# Shaping a nanobody against a DUF1476 domain-containing protein from Hirschia

The target sequence: MKQLQARARAEEGSYVNKQTSEFLVQARSLRQLGEWAAKELMGEGAPGVAVYAEALVRSGIAGNDAFKNVEDDLRLAGREDCSVEVTSRFQKILDEARQNVG

The starting nanobody, numbered sequentially along its chain: QVQLQESGGGLVQAGDSLRLSCAASGRTSSIYGMGWFRQAPGKEREFVAASLSISFYADSVKGRFTISRNNAKNTVYLQMNSLKPEDTAVYYCVAAAAGTPIGGADPEKYDYWGQGTQVTVSS

The predicted pose of the binder on its target:
């Protein structure tokens, strides 16, 4: 009984670590997307860039559509038809993050 | 051309609340973001809050300050609760407008700045 329970806990721990690692990769990738978007909106080195990126990550974690947030901001700033660029950039960031983990 | 006019500043006691307003006028149809910076005596200008599709805040004001916008009036508000002497500063309204080049050589994306309104929090 104890060995079966310990084995189940070890397997559960491995599963949780794998899910936690993917969550962190996604969150880090979203932060990088947010930093890119904020630089497009406010410029390199602007004091609000990191703050925007953090807010975007928190919005995404809360279940909001973070890509729509970025797309809406860019469109309002005059970057029409930006959805392909946003999606492509995030996928490239995510792919690089997974390669480094992997 | 966009003009920004802040109002609502003043002298208050620690723990009090103030609400700042900033109305944009002129060529306002392209404003996509509005926000606030502040500058305390002897310090550099610091970011306070901004409202785009999401609202975001400096760590020093989170939970105490709330930014909101009335896009129909091109007005941004800063509700400042639980004010501290450290919040004493000139508060500047800022706006960013569509049609301004993004990613050019100019690092400033907030193209328009108000004249500032003084907030003084006495202990």

Every structure and binding outcome here comes from computation, and none from measurement.

## CDR3 and the helix ends

Do the binder mutations A to I at position 98, P to V at 107 and K to M at 109 do anything to binding at all? Yes, they are predicted to weaken it, so the starting design remains our reference. In its CDR3, A98 rests on target A77, while K109 lies along target L41, M42 and G43. The variant cannot be placed reliably on the target, so crowding by the larger isoleucine is only a guess.

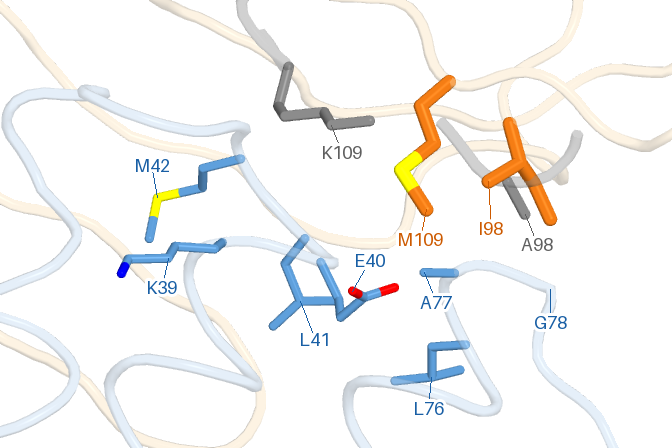
K to M at 109 and A to I at 98 are overlaid on the reference pose near target L41, M42 and A77, with old side chains gray, new ones orange and target residues blue. Dashes in these pictures mark polar contacts in a single prediction; the text goes by what most predictions agree on, which may be fewer bonds.

## CDR2 and the helical face

True or false: S to R at position 53, I to L at 54 and F to Y at 56 would boost affinity? False; predicted affinity goes down. In the reference, binder S53 hydrogen-bonds to target D73 and the backbone of N69, while binder I54 and F56 cover target Y52 and A55. No dependable pose emerges, but a long arginine may not fit where serine bonds at close range.

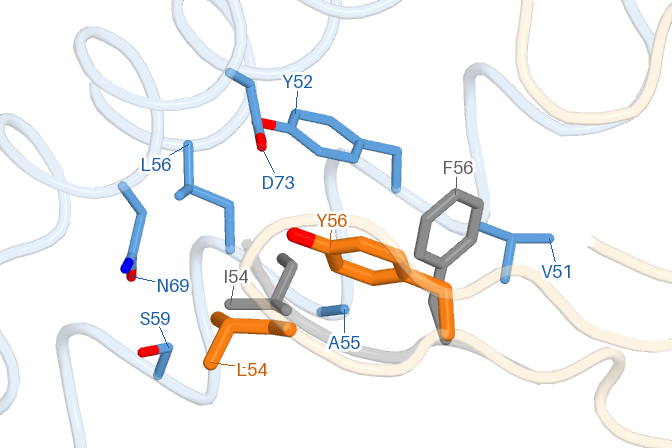
F to Y at 56 and I to L at 54 are overlaid on the reference pose near target Y52 and A55.

Is binding impaired by F to V at position 56 with P to I at 107? Yes, the prediction is that it is. Binder F56 spreads its ring over target V51, Y52 and A55, whereas P107 only grazes the target. Valine probably covers less of that hydrophobic patch, though the variant's placement is uncertain.

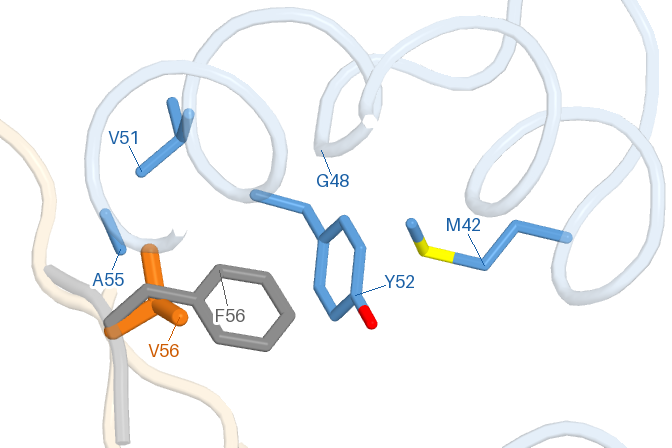
F to V at 56 is overlaid on the reference pose near target V51, Y52 and A55.

Are L to N at position 52 and G to R at 103 likely to be harmful? Yes, they are predicted to be very harmful. Binder L52 leans on target Y52 and D73, and G103 in CDR3 has no lasting contact. Lost nonpolar contact or lost loop flexibility could be responsible, and there is no trustworthy pose to decide.

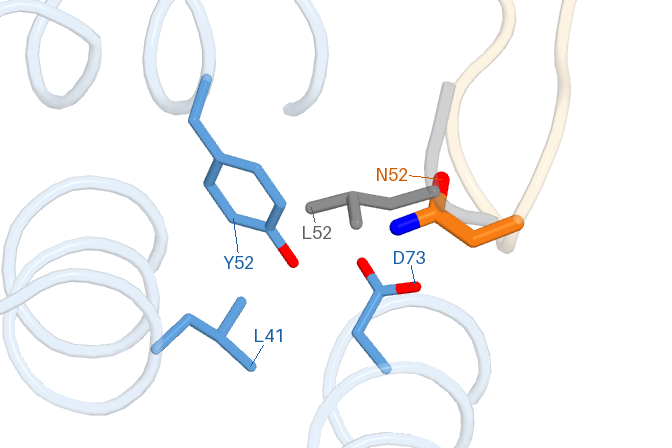
L to N at 52 appears beside target L41, Y52 and D73.

How does predicted affinity change with I to W at position 54 and Y to F at 57? It rises, and this variant becomes the reference. Binder W54 keeps isoleucine's contacts with target Y52, A55, L56 and N69 and adds a hydrogen bond to D73. Tryptophan offers both a broad ring and an NH donor, which plausibly suits a hydrophobic patch bordered by an acid. Binder position 57 only brushes target V51 either way, though its contribution is not isolated. Elsewhere, binder D59 gains a salt bridge to target R58, and binder S53 trades its bond to target N69 for contact with D72.

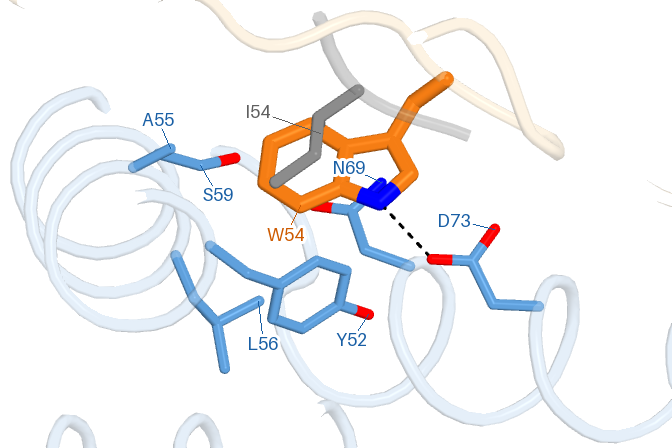
I to W at 54 appears beside target Y52, A55, L56, N69 and D73.

Do W to L at position 54, P to K at 101 and A to L at 105 damage binding? They do; modelled binding suffers. Binder L54 retains the packing but cannot donate the bond to target D73. In CDR3, K101 now bonds to the backbone of target E40, and L105 reaches target P47 and G48. However, the pose shifts, and framework residues F37 and F47 lose contacts with that same pair. The new contacts apparently fail to repay the losses.

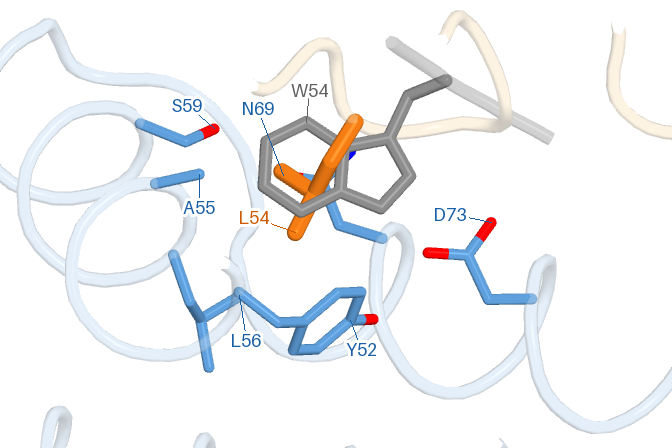
W to L at 54 appears beside target Y52, L56 and D73.

## CDR1 and the neighbouring loops

Do Y to F at position 32, P to D at 107 and D to T at 111 affect binding at all? Yes, they strengthen predicted binding, and all three enter the reference. Without the hydroxyl, F32 in CDR1 gives up a bond to the backbone of target L41 and nestles against that residue instead, still touching L76 and A77. Binder W54 also picks up target S59. The CDR3 mutations make little contact, so the source of the gain is unclear.

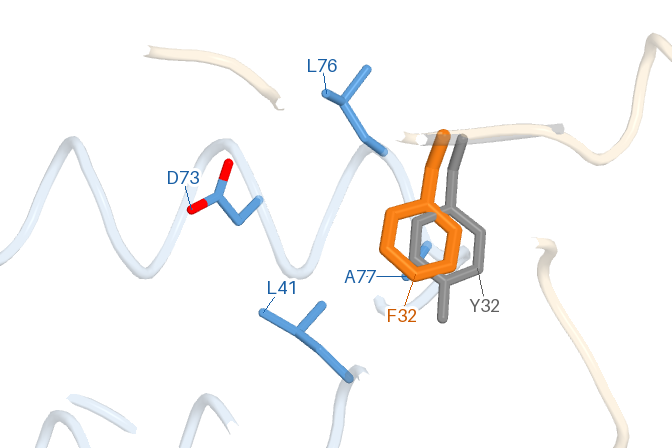
Y to F at 32 appears beside target L41, L76 and A77.

True or false: F to L at position 32, S to R at 53 and D to Y at 107 would raise affinity? False; computed affinity drops sharply, and no reliable pose remains. Leucine may cover target L41, L76 and A77 less well than the ring does. Arginine complements target D72 and D73 in charge, but perhaps not in shape.

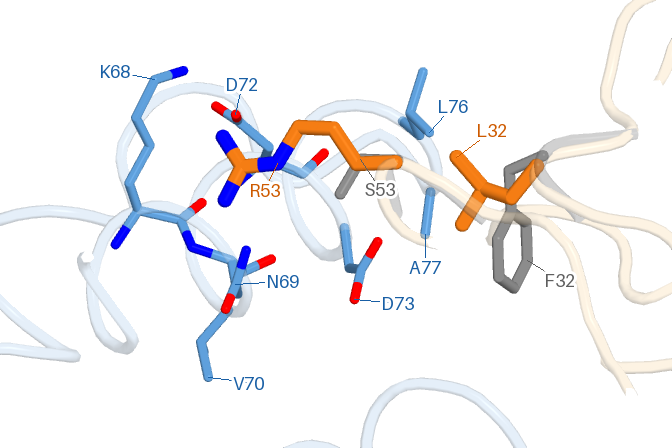
S to R at 53 and F to L at 32 are overlaid on the reference pose near target D72, D73 and L76.

## Around the target's D73

Is binding impaired by S to T at position 53, W to F at 54 and F to Y at 56? Yes, severely in the prediction, with no convincing placement. Each mutation looks conservative, yet binder S53 and W54 both bond to target D73. Threonine's methyl may disturb one bond, and phenylalanine lacks the donor for the other.

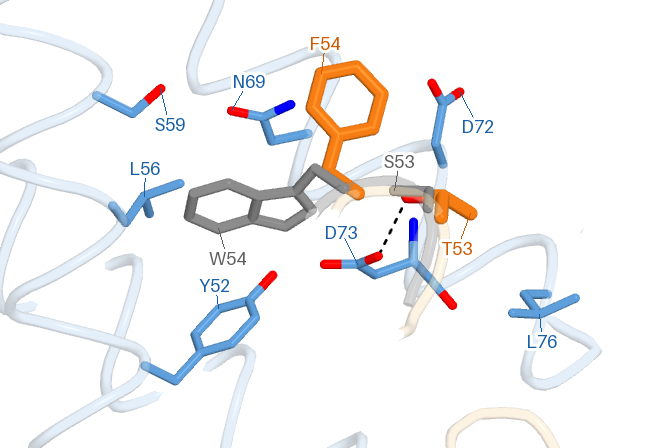
W to F at 54 and S to T at 53 appear beside target Y52, D72 and D73.

Are L to M at position 52, S to L at 53 and A to V at 98 likely to hurt? Yes, expected binding is far weaker. In the reference, binder L52 and S53 meet target D73, and A98 meets target A77. The new contacts are unresolved, but leucine at 53 would put hydrocarbon where a hydroxyl satisfies a carboxylate.

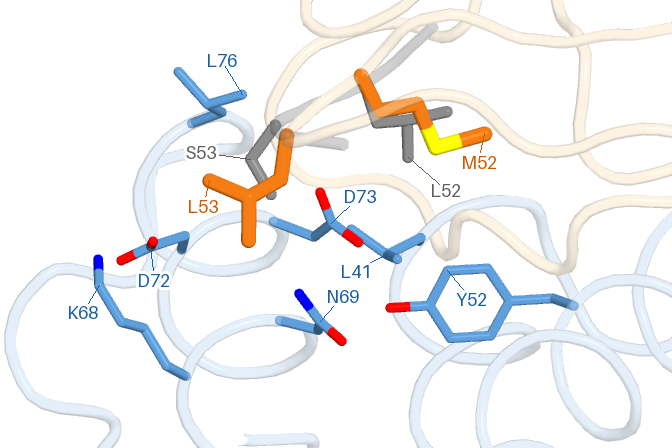
S to L at 53 and L to M at 52 are overlaid on the reference pose near target D72 and D73.

What happens to predicted affinity with S to L at position 53, D to E at 59 and T to S at 111? It falls steeply, leaving the pose in doubt. Again the hydroxyl facing target D73 is gone. Glutamate keeps the charge that pairs with target R58, although its extra length could alter that bridge.

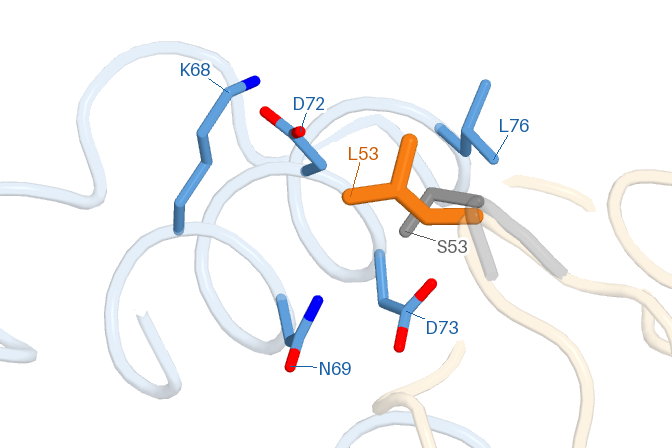
S to L at 53 is overlaid on the reference pose near target N69, D72 and D73.

Do S to N at position 53, D to A at 59 and Y to S at 110 damage binding? They do; predicted binding suffers badly. Binder N53 keeps its backbone bond to target D73, but its side chain bonds to D72 instead. Alanine erases the bridge to target R58, and binder position 110 makes no steady contact before or after. Either lost interaction could matter.

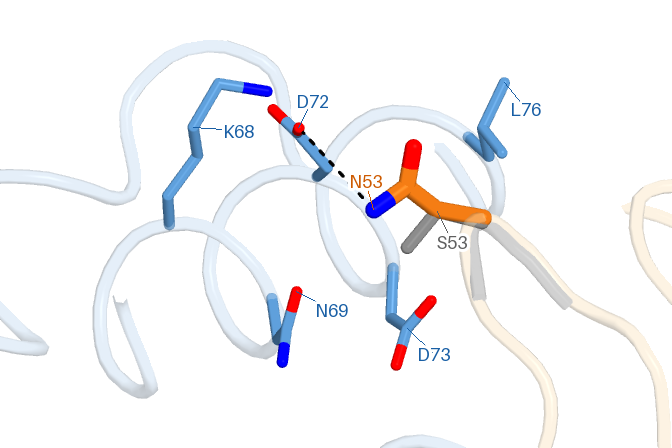
S to N at 53 appears beside target D72 and D73.

Do F to R at position 32, W to F at 54 and F to Y at 56 change binding at all? Yes, they greatly weaken it in the model. No firm pose is found, but arginine would bring charge to nonpolar target L41, L76 and A77, just as binder position 54 loses its donor for target D73.

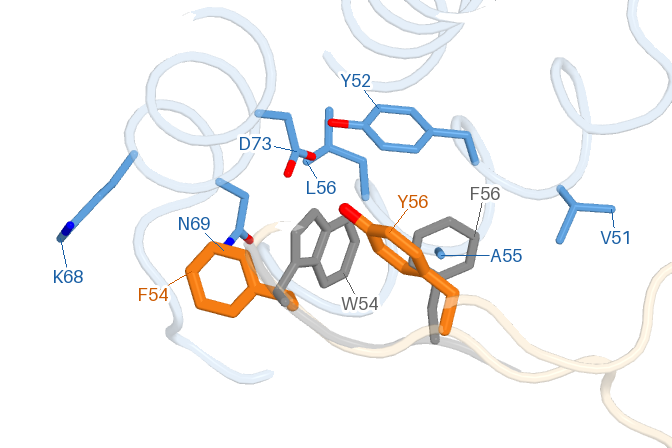
W to F at 54 and F to Y at 56 are overlaid on the reference pose near target Y52, A55 and D73.

True or false: F to R at position 32, S to T at 53 and D to S at 107 would boost affinity? False; predicted affinity plunges, and the placement is unreliable. Binder D107 has no regular partner, so suspicion falls on losing the ring beside target L76 and adding a branch beside target D73.

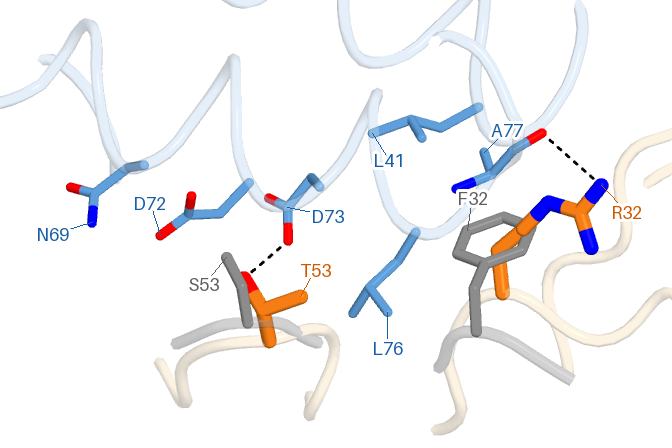
S to T at 53 and F to R at 32 appear beside target L41, D73 and L76.

Is binding impaired by L to T at position 52, S to N at 53 and A to S at 98? Yes, computed binding is impaired. Binder T52 gains a hydrogen bond to target D73, but N53 loses serine's side-chain bond to it, and S98 only skims target A77. Bonds to the same acid may not be interchangeable.

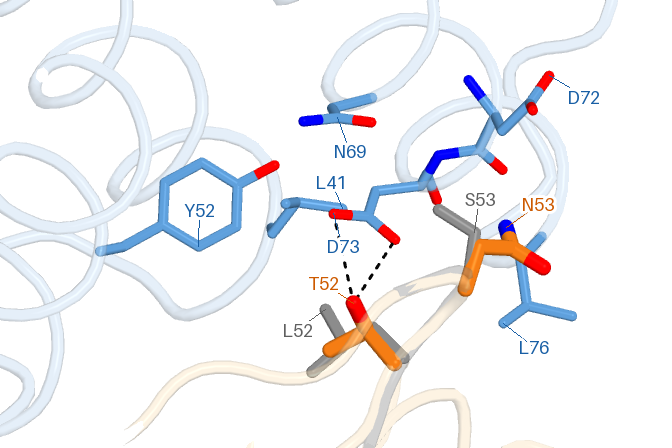
S to N at 53 and L to T at 52 appear beside target D72 and D73.

## The aromatic contacts of CDR1 and CDR2

Are F to Y at position 32, L to I at 52 and G to N at 104 likely to be harmful? No, they are predicted to be beneficial, and this variant becomes the reference. Binder Y32 regains its bond to the backbone of target L41, I52 sits against target D73 as leucine does, and N104 finds no steady partner. Binder F56 exchanges target A55 for M42, and framework F47 recovers target G48. Since both directions of the swap at 32 occur in improved variants, we cannot credit the hydroxyl alone.

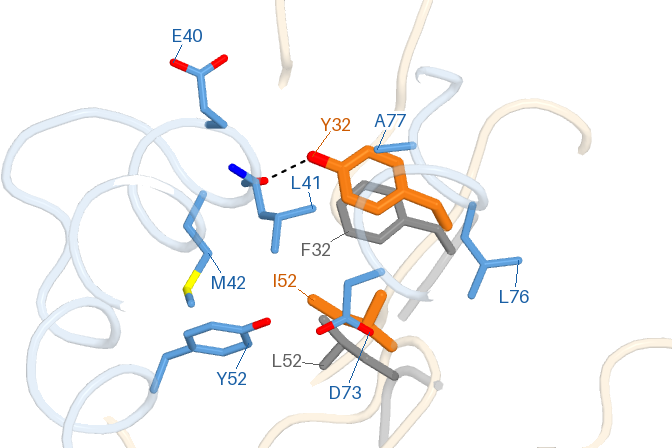
F to Y at 32 and L to I at 52 appear beside target L41, D73 and L76.

How does predicted affinity respond to W to L at position 54, S to G at 55 and F to Y at 56? It falls a long way, with no credible pose. Leucine cannot make tryptophan's bond to target D73, tyrosine adds polarity near target M42 and Y52, and glycine may loosen CDR2.

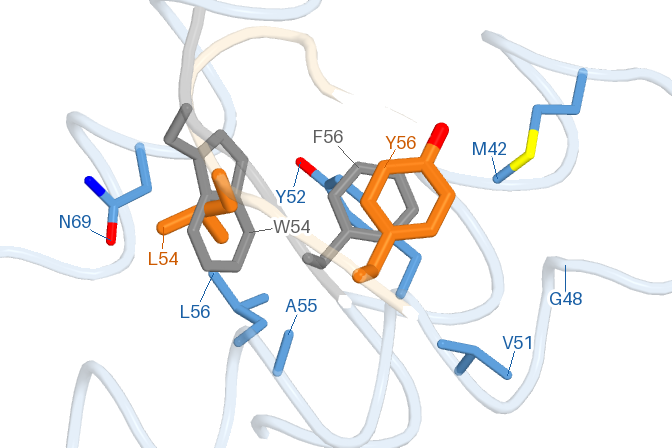
W to L at 54 and F to Y at 56 are overlaid on the reference pose near target M42, Y52 and L56.

## The whole interface

The best design carries I52, W54, F57, N104, D107 and T111, and is predicted to bind far better than the start, with a confidently modelled interface.

Its sequence: QVQLQESGGGLVQAGDSLRLSCAASGRTSSIYGMGWFRQAPGKEREFVAASISWSFFADSVKGRFTISRNNAKNTVYLQMNSLKPEDTAVYYCVAAAAGTPIGNADDEKYTYWGQGTQVTVSS

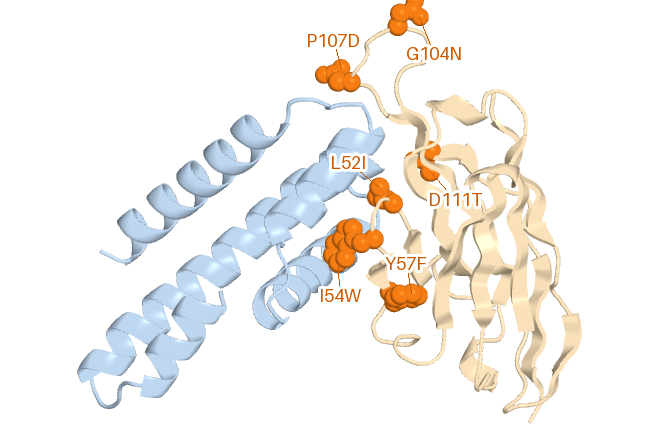
The final complex shows the target in pale blue and the binder in pale orange, with side chains that differ from the start as orange spheres.

So what does this target want? The predictions favor a CDR2 built around target D73: leucine or isoleucine at 52, a small serine donor at 53, and tryptophan at 54 to bond while covering the neighbouring helix. They also favor tyrosine or phenylalanine at binder position 32, phenylalanine at 56 against target Y52, and aspartate at 59 opposite target R58. Framework F37 and F47 add nonpolar contact with target P47, G48 and V51.

They disfavor larger residues at 53, smaller ones at 54, a nonaromatic residue at 32, and valine or tyrosine at 56. Because every variant combines mutations, each of these preferences remains an inference.